# Side-chain edits in a minibinder directed at phenylacetate-CoA oxygenase subunit PaaJ

The target is phenylacetate-CoA oxygenase subunit PaaJ from Actinomycetes.

Target sequence: MVNALYDVVAAVKDPELPVITIAELGVLRGVSTQDGHVTVTITPTYSGCPAMDAIKSDIERALAKVGHTDVEVVTKLSPAWSTDMISESGRAALAKSGIAPPSAHDPACPQCASSKVMQISRYASTPCQSLWKCHGCAEPFNAVKTI

Starting binder sequence: GEKYRKRMRRLGIKMLKLLLQILFNLIVYPNSPHSKEALKEIPKIKEEFSYYAKYLSKEEIIELIKEKAKEKGISFEKLKEEYLKVMNQ

Predicted starting complex, target first:
Amino acid sequence: MVNALYDVVAAVKDPELPVITIAELGVLRGVSTQDGHVTVTITPTYSGCPAMDAIKSDIERALAKVGHTDVEVVTKLSPAWSTDMISESGRAALAKSGIAPPSAHDPACPQCASSKVMQISRYASTPCQSLWKCHGCAEPFNAVKTI
Amino acid sequence: GEKYRKRMRRLGIKMLKLLLQILFNLIVYPNSPHSKEALKEIPKIKEEFSYYAKYLSKEEIIELIKEKAKEKGISFEKLKEEYLKVMNQ
Repeated sequence: MVNALYDVVAAVKDPELPVITIAELGVLRGVSTQDGHVTVTITPTYSGCPAMDAIKSDIERALAKVGHTDVEVVTKLSPAWSTDMISESGRAALAKSGIAPPSAHDPACPQCASSKVMQISRYASTPCQSLWKCHGCAEPFNAVKTI
Repeated sequence: GEKYRKRMRRLGIKMLKLLLQILFNLIVYPNSPHSKEALKEIPKIKEEFSYYAKYLSKEEIIELIKEKAKEKGISFEKLKEEYLKVMNQ
């Protein structure tokens, strides 16, 4: 792997979940170079078009800062993104920020770990999140939906 | 007590921020599948927020709307209008 360029791109944050990088989210598929041309491959999540445009712009900006302006950002639709692609460090970052990571079952409260939770809405701050309330500590929290 | 009221205000601010994010998405992406489904959930979210709303002043709510509109680069008046539509239903 071209490690230095990969590390630059991998540090780009998700604009909808800025506590997590695109690498941790599983959106970044690869970075390659040939004759000064940099190709960055990404996979869209459930999010709409403006989130992907923001990610592409941030990638271009990050690479320009390290001297690379000949950049192509390519969207790869297969394999489809799923919450299983979120790294363990990404899951930890979500939980630390108060967002329950994806779970096959009801989430545990990220504040107090209680399983006494109730879903308020399937649709919350972003398309990939649902809204919950903890009955252990009364905190409302977002949880990443499993897909 | 005062600790209870401070806690309820914090939770109310958190709930308001969540509601405002949903309203922002409805303004910017009115026809997306997510926005259409989120619109159906607004009554539930409003009900939950209304429980906490008595711990927030109108001035605090307006300031949070201004803050969200600035953060997302949209019109304060448009976001305020959508908020009032929800709360006056």

All structures here are predicted, and every binding outcome is computed from their interfaces rather than measured.

## 1. Gln21Tyr and Ile45Ser

The binder variant carrying Gln21Tyr and Ile45Ser is predicted to bind less strongly than the starting design. Originally, Gln21 in helix 1 rests against target Ser125, and Ile45 in helix 2 against target Ser121. The variant cannot be placed reliably, so the added aromatic bulk and the lost hydrophobic surface are both possible causes. The starting design remains the parent sequence.

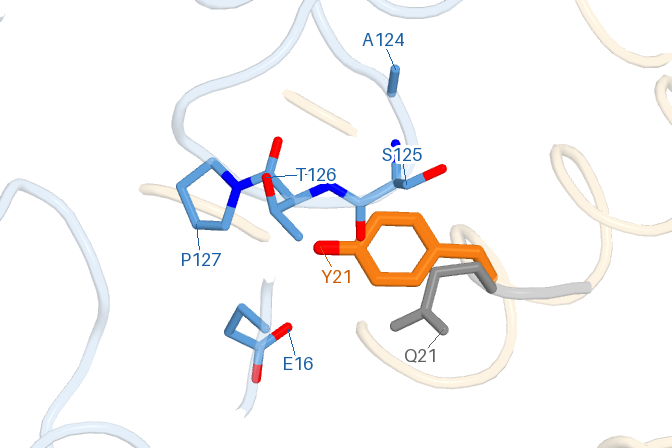
Gln21Tyr laid onto the earlier pose near target Ala124, Ser125 and Thr126, with the old side chain gray, the new one orange and target residues blue. Here and below, any dashes link polar atoms that lie close in one sampled model; the text counts only contacts that most of the models share.

## 2. Glu37Leu

With Glu37Leu, binding holds roughly steady in the model. Glu37, in helix 2, lies against target Tyr123. Leucine could plausibly offer that ring a similar aliphatic surface, although the variant's pose is too uncertain to confirm this. The edit is not carried forward.

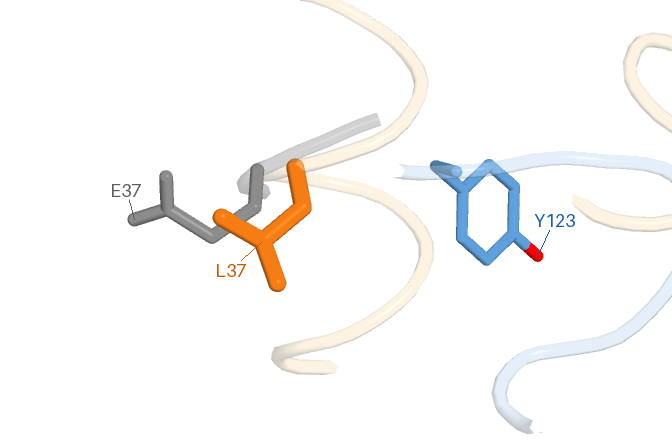
Glu37Leu beside target Tyr123.

## 3. Ile45Leu

Introducing Ile45Leu lowers the predicted affinity. Isoleucine at this helix 2 position contacts target Ser121, whereas the leucine variant has no dependable pose. The two residues are isomers of similar hydrophobicity, which suggests that the site depends on shape, perhaps on isoleucine's branch close to the backbone. Ile45 stays.

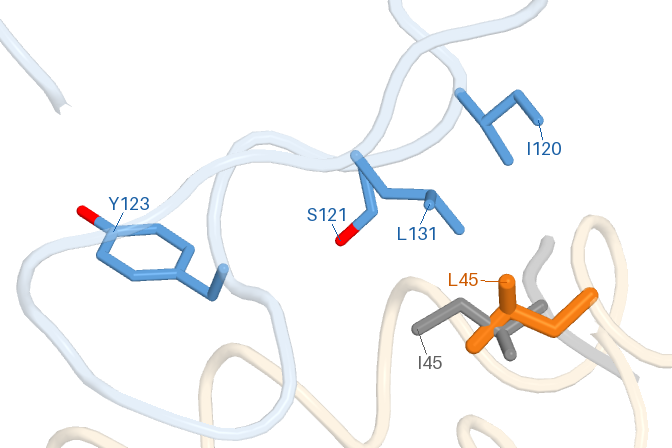
Ile45Leu among target Ile120, Ser121, Tyr123 and Leu131.

## 4. Met87Leu

Met87Leu is expected to improve binding. Neither residue at this helix 4 position makes lasting contact with the target. Elsewhere, binder Tyr52 gives up its hydrogen bond to target Lys133, bonds instead to the backbone of Ala138, and settles against Ala138 and Pro140. Any effect is presumably indirect, and the contacts do not show how it arises. This variant becomes the parent sequence.

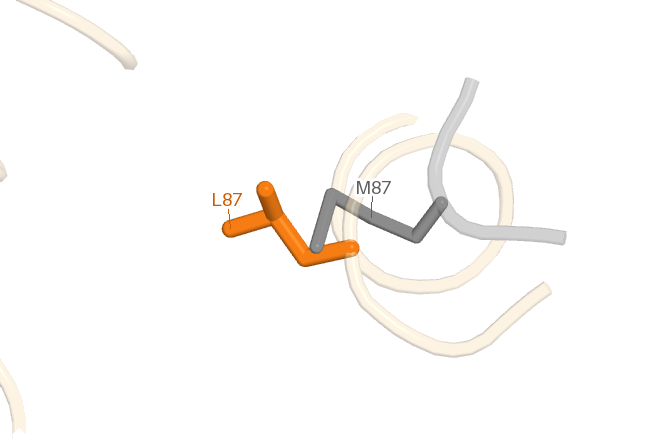
Met87Leu, with no target residue close enough to be drawn.

## 5. Leu18Arg

Relative to the parent sequence, Leu18Arg is predicted to bind far worse. Leu18, in helix 1, covers target Leu131 and Pro140, a nonpolar patch on the strands. The arginine variant yields no trustworthy complex. A likely reason is that a charged group is costly to bury against such a surface, and the edit is dropped.

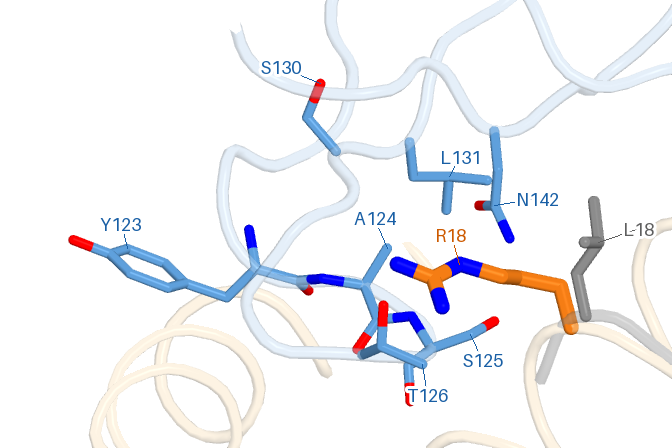
Leu18Arg laid onto the earlier pose near target Ala124, Ser125, Leu131 and Asn142.

## 6. Leu18Tyr

Leu18Tyr has an essentially neutral influence on predicted binding. The ring preserves leucine's contacts with target Leu131 and Pro140 and extends to Phe141 and Asn142. Binder Met15 also reaches target Ile120, while binder Tyr52 leaves Ala138 and Pro140 to bond with Lys133 again. The site appears to accept a larger uncharged residue, but the wider contact brings no net gain. Leu18 is retained.

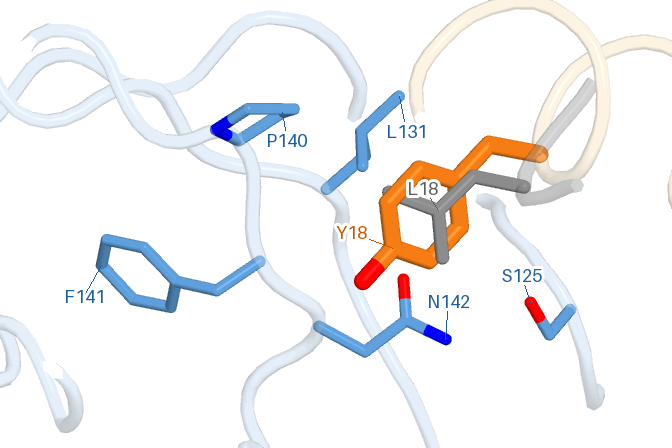
Leu18Tyr with target Ser125, Leu131, Pro140, Phe141 and Asn142.

## 7. Asn25Met

The Asn25Met variant is predicted to bind much less strongly. Asn25, in helix 1, forms a hydrogen bond to the backbone of target Ser125. Methionine is longer and has no amide with which to replace that bond, which may explain why the variant finds no well-defined position on the target. The parent sequence is unchanged.

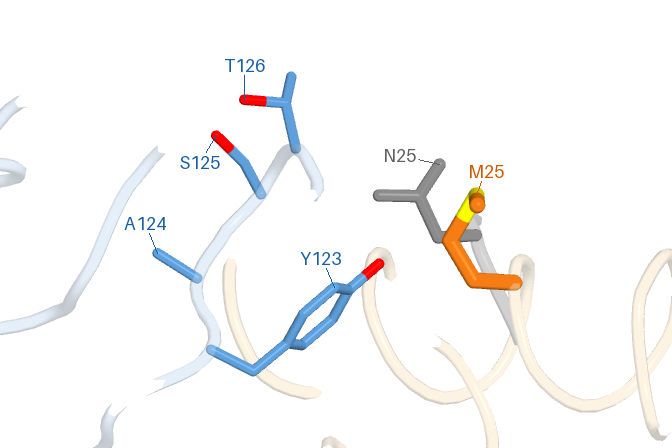
Asn25Met beside the target loop from Tyr123 to Thr126.

## 8. Arg7Gln and Glu48Asp

With Arg7Gln and Glu48Asp together, binding drops steeply in the model. Arg7, in helix 1, hydrogen-bonds to the backbone of target Cys137. Glu48, in helix 2, lies against target Ile120 and forms a salt bridge with Lys133. Both replacements are shorter and may fail to reach these partners, but the resulting pose is uncertain and neither edit is tested alone. Both are discarded.

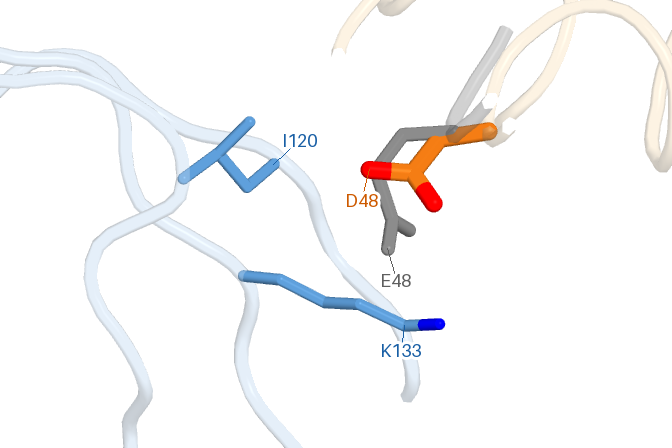
Glu48Asp laid onto the earlier pose near target Ile120 and Lys133.

## 9. His34Ile

Introducing His34Ile greatly lowers the predicted affinity. His34, in helix 2, nestles against target Tyr123 and Pro127 and hydrogen-bonds to the backbone of Ala124. The isoleucine variant cannot be positioned with confidence. This loop seems to suit a flat ring that is also polar, and isoleucine has neither property. His34 stays.

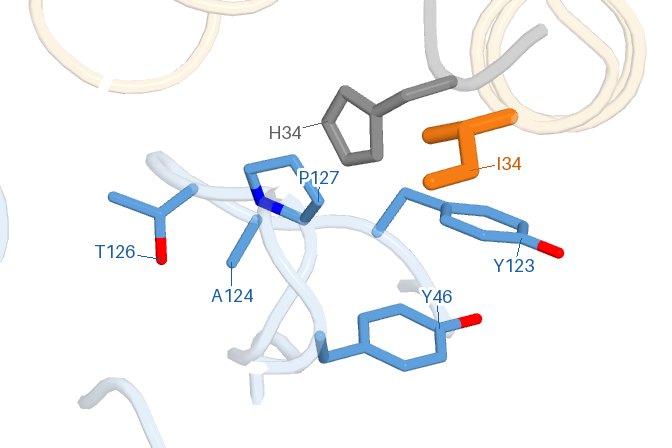
His34Ile near target Tyr123, Ala124, Thr126 and Pro127.

## 10. Arg10Lys and Lys44Tyr

Arg10Lys combined with Lys44Tyr is expected to weaken binding severely. Arg10, in helix 1, forms a salt bridge with target Glu139, while Lys44, in helix 2, only grazes target Ile120. Lysine keeps the charge but lacks arginine's broad guanidinium group, and tyrosine adds bulk at the interface's edge. Without a reliable pose or separate variants, the cause remains open. Neither edit is kept.

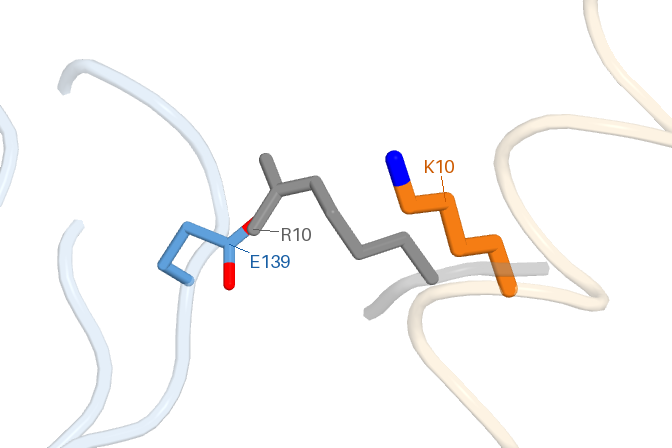
Arg10Lys beside target Glu139.

## 11. Gln21Glu

Relative to the parent sequence, Gln21Glu is predicted to bind better. Glutamine rests on target Ser125, whereas glutamate, similar in size but negatively charged, hardly reaches it. The new contacts lie elsewhere: binder Leu18 meets target Phe141, binder His34 meets Thr126, and binder Ala38 meets Tyr123. The benefit may come from a subtle reseating of both helices, since the glutamate has no evident charged partner on the target. The edit joins Met87Leu in the parent sequence.

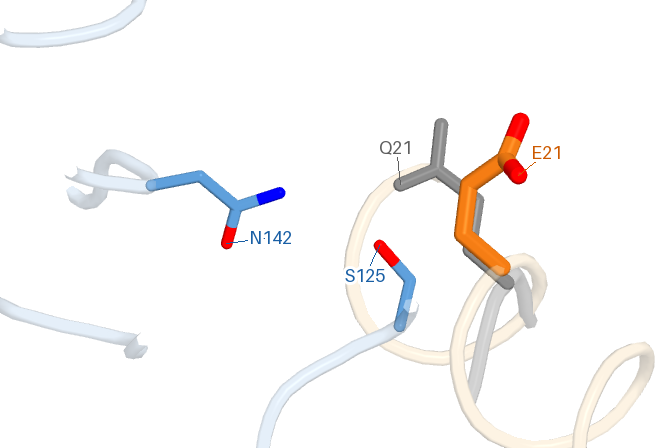
Gln21Glu near target Ser125 and Asn142.

## 12. Glu21Gln and His34Gln

Glu21Gln together with His34Gln strongly disfavors predicted binding. The first edit reverses the preceding change beside target Ser125. The second removes a ring that contacts target Tyr123, Thr126 and Pro127 and bonds to the backbone of Ala124 and Thr126. No convincing pose emerges. Flexible glutamine may be a poor substitute for the ring despite its polarity, although the reversion could account for part of the loss. Both edits are dropped.

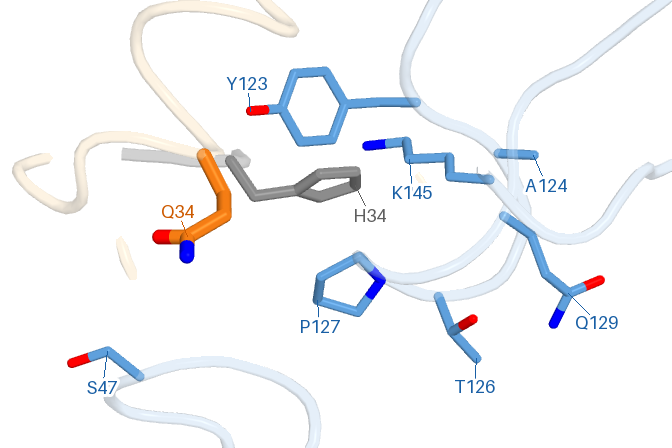
His34Gln near target Tyr123, Ala124, Thr126 and Pro127.

## 13. Leu18Lys and Glu21Gln

The variant with Leu18Lys and Glu21Gln is predicted to bind much less strongly. Lysine keeps leucine's contacts with target Leu131, Pro140 and Phe141 and adds a hydrogen bond to Asn142, while Gln21 returns to Ser125. Binder Tyr52 bonds to target Lys133, but binder Lys14 and His34 lose their backbone bonds to Pro140 and Ala124 respectively, and binder Met15 leaves Pro140. As with arginine, positive charge may suit position 18 poorly, though the reversion confounds the comparison. The parent sequence stands.

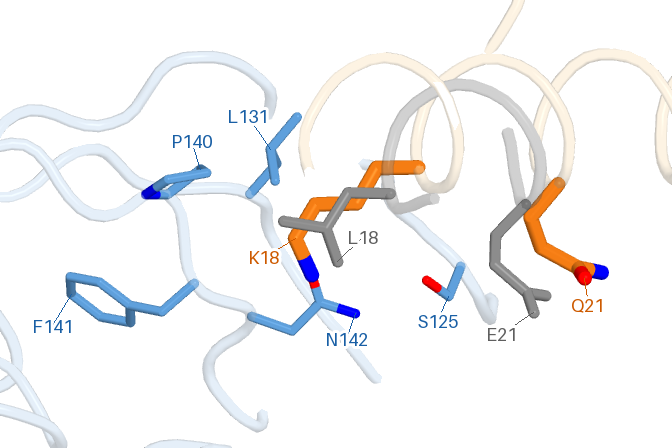
Leu18Lys and Glu21Gln with target Ser125, Leu131, Pro140, Phe141 and Asn142.

## 14. Ala38Leu and Tyr83Phe

With Ala38Leu and Tyr83Phe, binding rises in the model. Position 38, in helix 2, touches target Tyr123 before and after, and leucine offers the ring more nonpolar surface. Position 83, in helix 4, makes no persistent target contact with either residue.

Binder Glu41 gains a salt bridge to target Arg122. Meanwhile, binder Leu18 loses target Phe141, binder Ile45 loses Leu131, and binder Lys44 loses a bond to the backbone of Ile120. Better coverage of Tyr123 is a plausible explanation, but neither edit can be credited separately. Both enter the parent sequence.

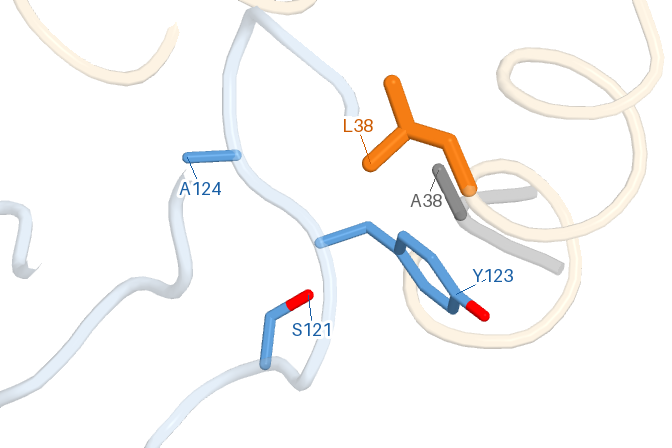
Ala38Leu near target Ser121, Tyr123 and Ala124.

## 15. Ile22Leu and His34Ile

Introducing Ile22Leu and His34Ile sharply lowers the predicted affinity and leaves the pose unresolved. Ile22, in helix 1, contacts target Ala124, and His34 fits against the same loop while bonding to that residue's backbone. His34Ile alone produces a large predicted loss in trial 9, so it may suffice here, and the effect of Ile22Leu is unknown. Neither is retained.

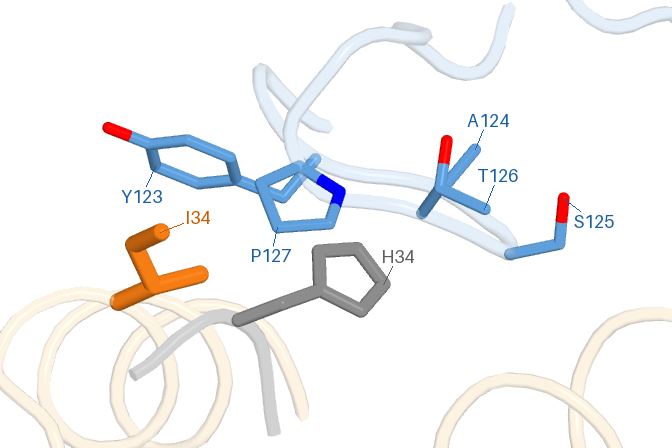
His34Ile beside the target loop from Tyr123 to Pro127.

## 16. Ile45Asn

Ile45Asn is expected to weaken binding greatly. The edit replaces the hydrocarbon lying against target Ser121 with a polar amide, and the variant has no credible placement. Taken with the leucine result and, less directly, the serine result, this suggests that the position needs both isoleucine's nonpolar character and its shape. The parent sequence keeps Ile45.

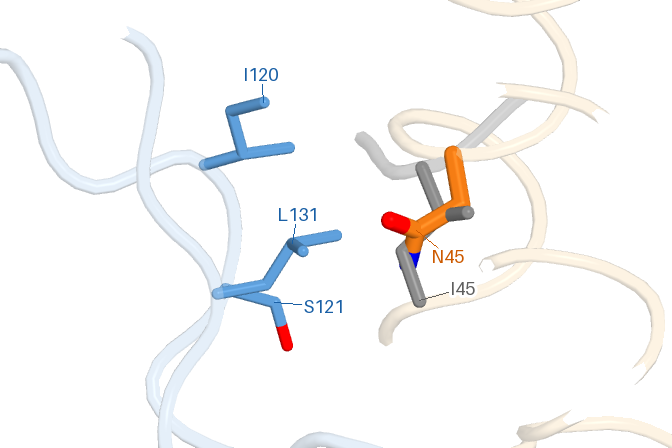
Ile45Asn among target Ile120, Ser121 and Leu131.

## 17. Met15Leu and Glu21Gln

Relative to the parent sequence, Met15Leu with Glu21Gln is predicted to bind far worse. Leucine keeps methionine's contact from helix 1 to target Pro140, and Gln21 again rests on Ser125. New polar links join binder Glu37, Glu41 and Tyr52 to target Arg122, Ser121 and Lys133 respectively. However, binder Arg7 loses its backbone bond to target Cys137, and binder Lys14 loses its backbone bond to Pro140 and its packing against Glu139. A loosened helix 1 may outweigh the additions, although either edit could be responsible. Both are discarded.

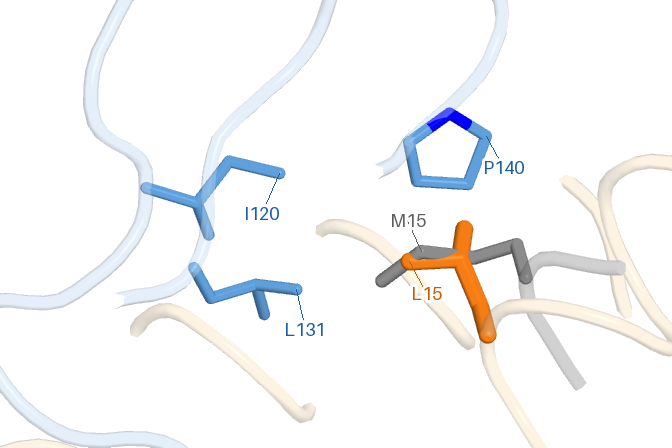
Met15Leu near target Ile120, Leu131 and Pro140.

## The final design and what the target favors

The best design overall comes from trial 14 and carries Gln21Glu, Ala38Leu, Tyr83Phe and Met87Leu. Its interface is modelled with confidence, and it is predicted to bind far better than the starting design.

Final binder sequence: GEKYRKRMRRLGIKMLKLLLEILFNLIVYPNSPHSKELLKEIPKIKEEFSYYAKYLSKEEIIELIKEKAKEKGISFEKLKEEFLKVLNQ

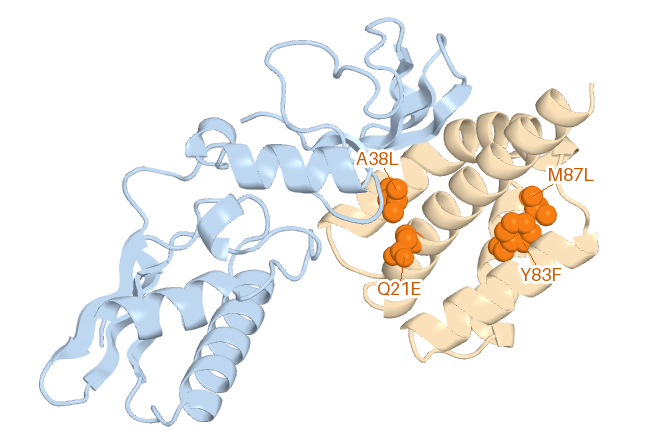
The final complex, with the target pale blue, the binder pale orange and the side chains that differ from the start as orange spheres.

The predictions favor a binder with nonpolar residues between polar anchors on two helices. In helix 1, Arg7, Arg10 and Lys14 supply long basic side chains for target Glu139 and the backbone of Cys137 and Pro140. Leu11 lies on target Ala138 and Glu139, Met15 on Pro140, and Ile22 on Ala124. Position 18 suits leucine or tyrosine over target Leu131 and Pro140. Glutamate is favored at position 21, and asparagine over methionine at position 25, beside target Ser125.

In helix 2, the predictions favor histidine at position 34 and isoleucine at position 45. Leu38 and Glu37 cover target Tyr123, with leucine apparently tolerated at 37. Glu41 and Glu48 provide acidic partners for target Arg122 and Lys133, while Tyr52 bonds to the backbone of Ala138. Leu87 seems to help indirectly, and the contribution of Phe83 is unresolved.

The predictions argue against positive charge at binder position 18, replacing His34, Ile45 or Asn25, and, on the weaker evidence of paired edits, shortening Arg7, Arg10 or Glu48. They favor preserving the hydrogen bonds to the target's backbone over simply adding contacts.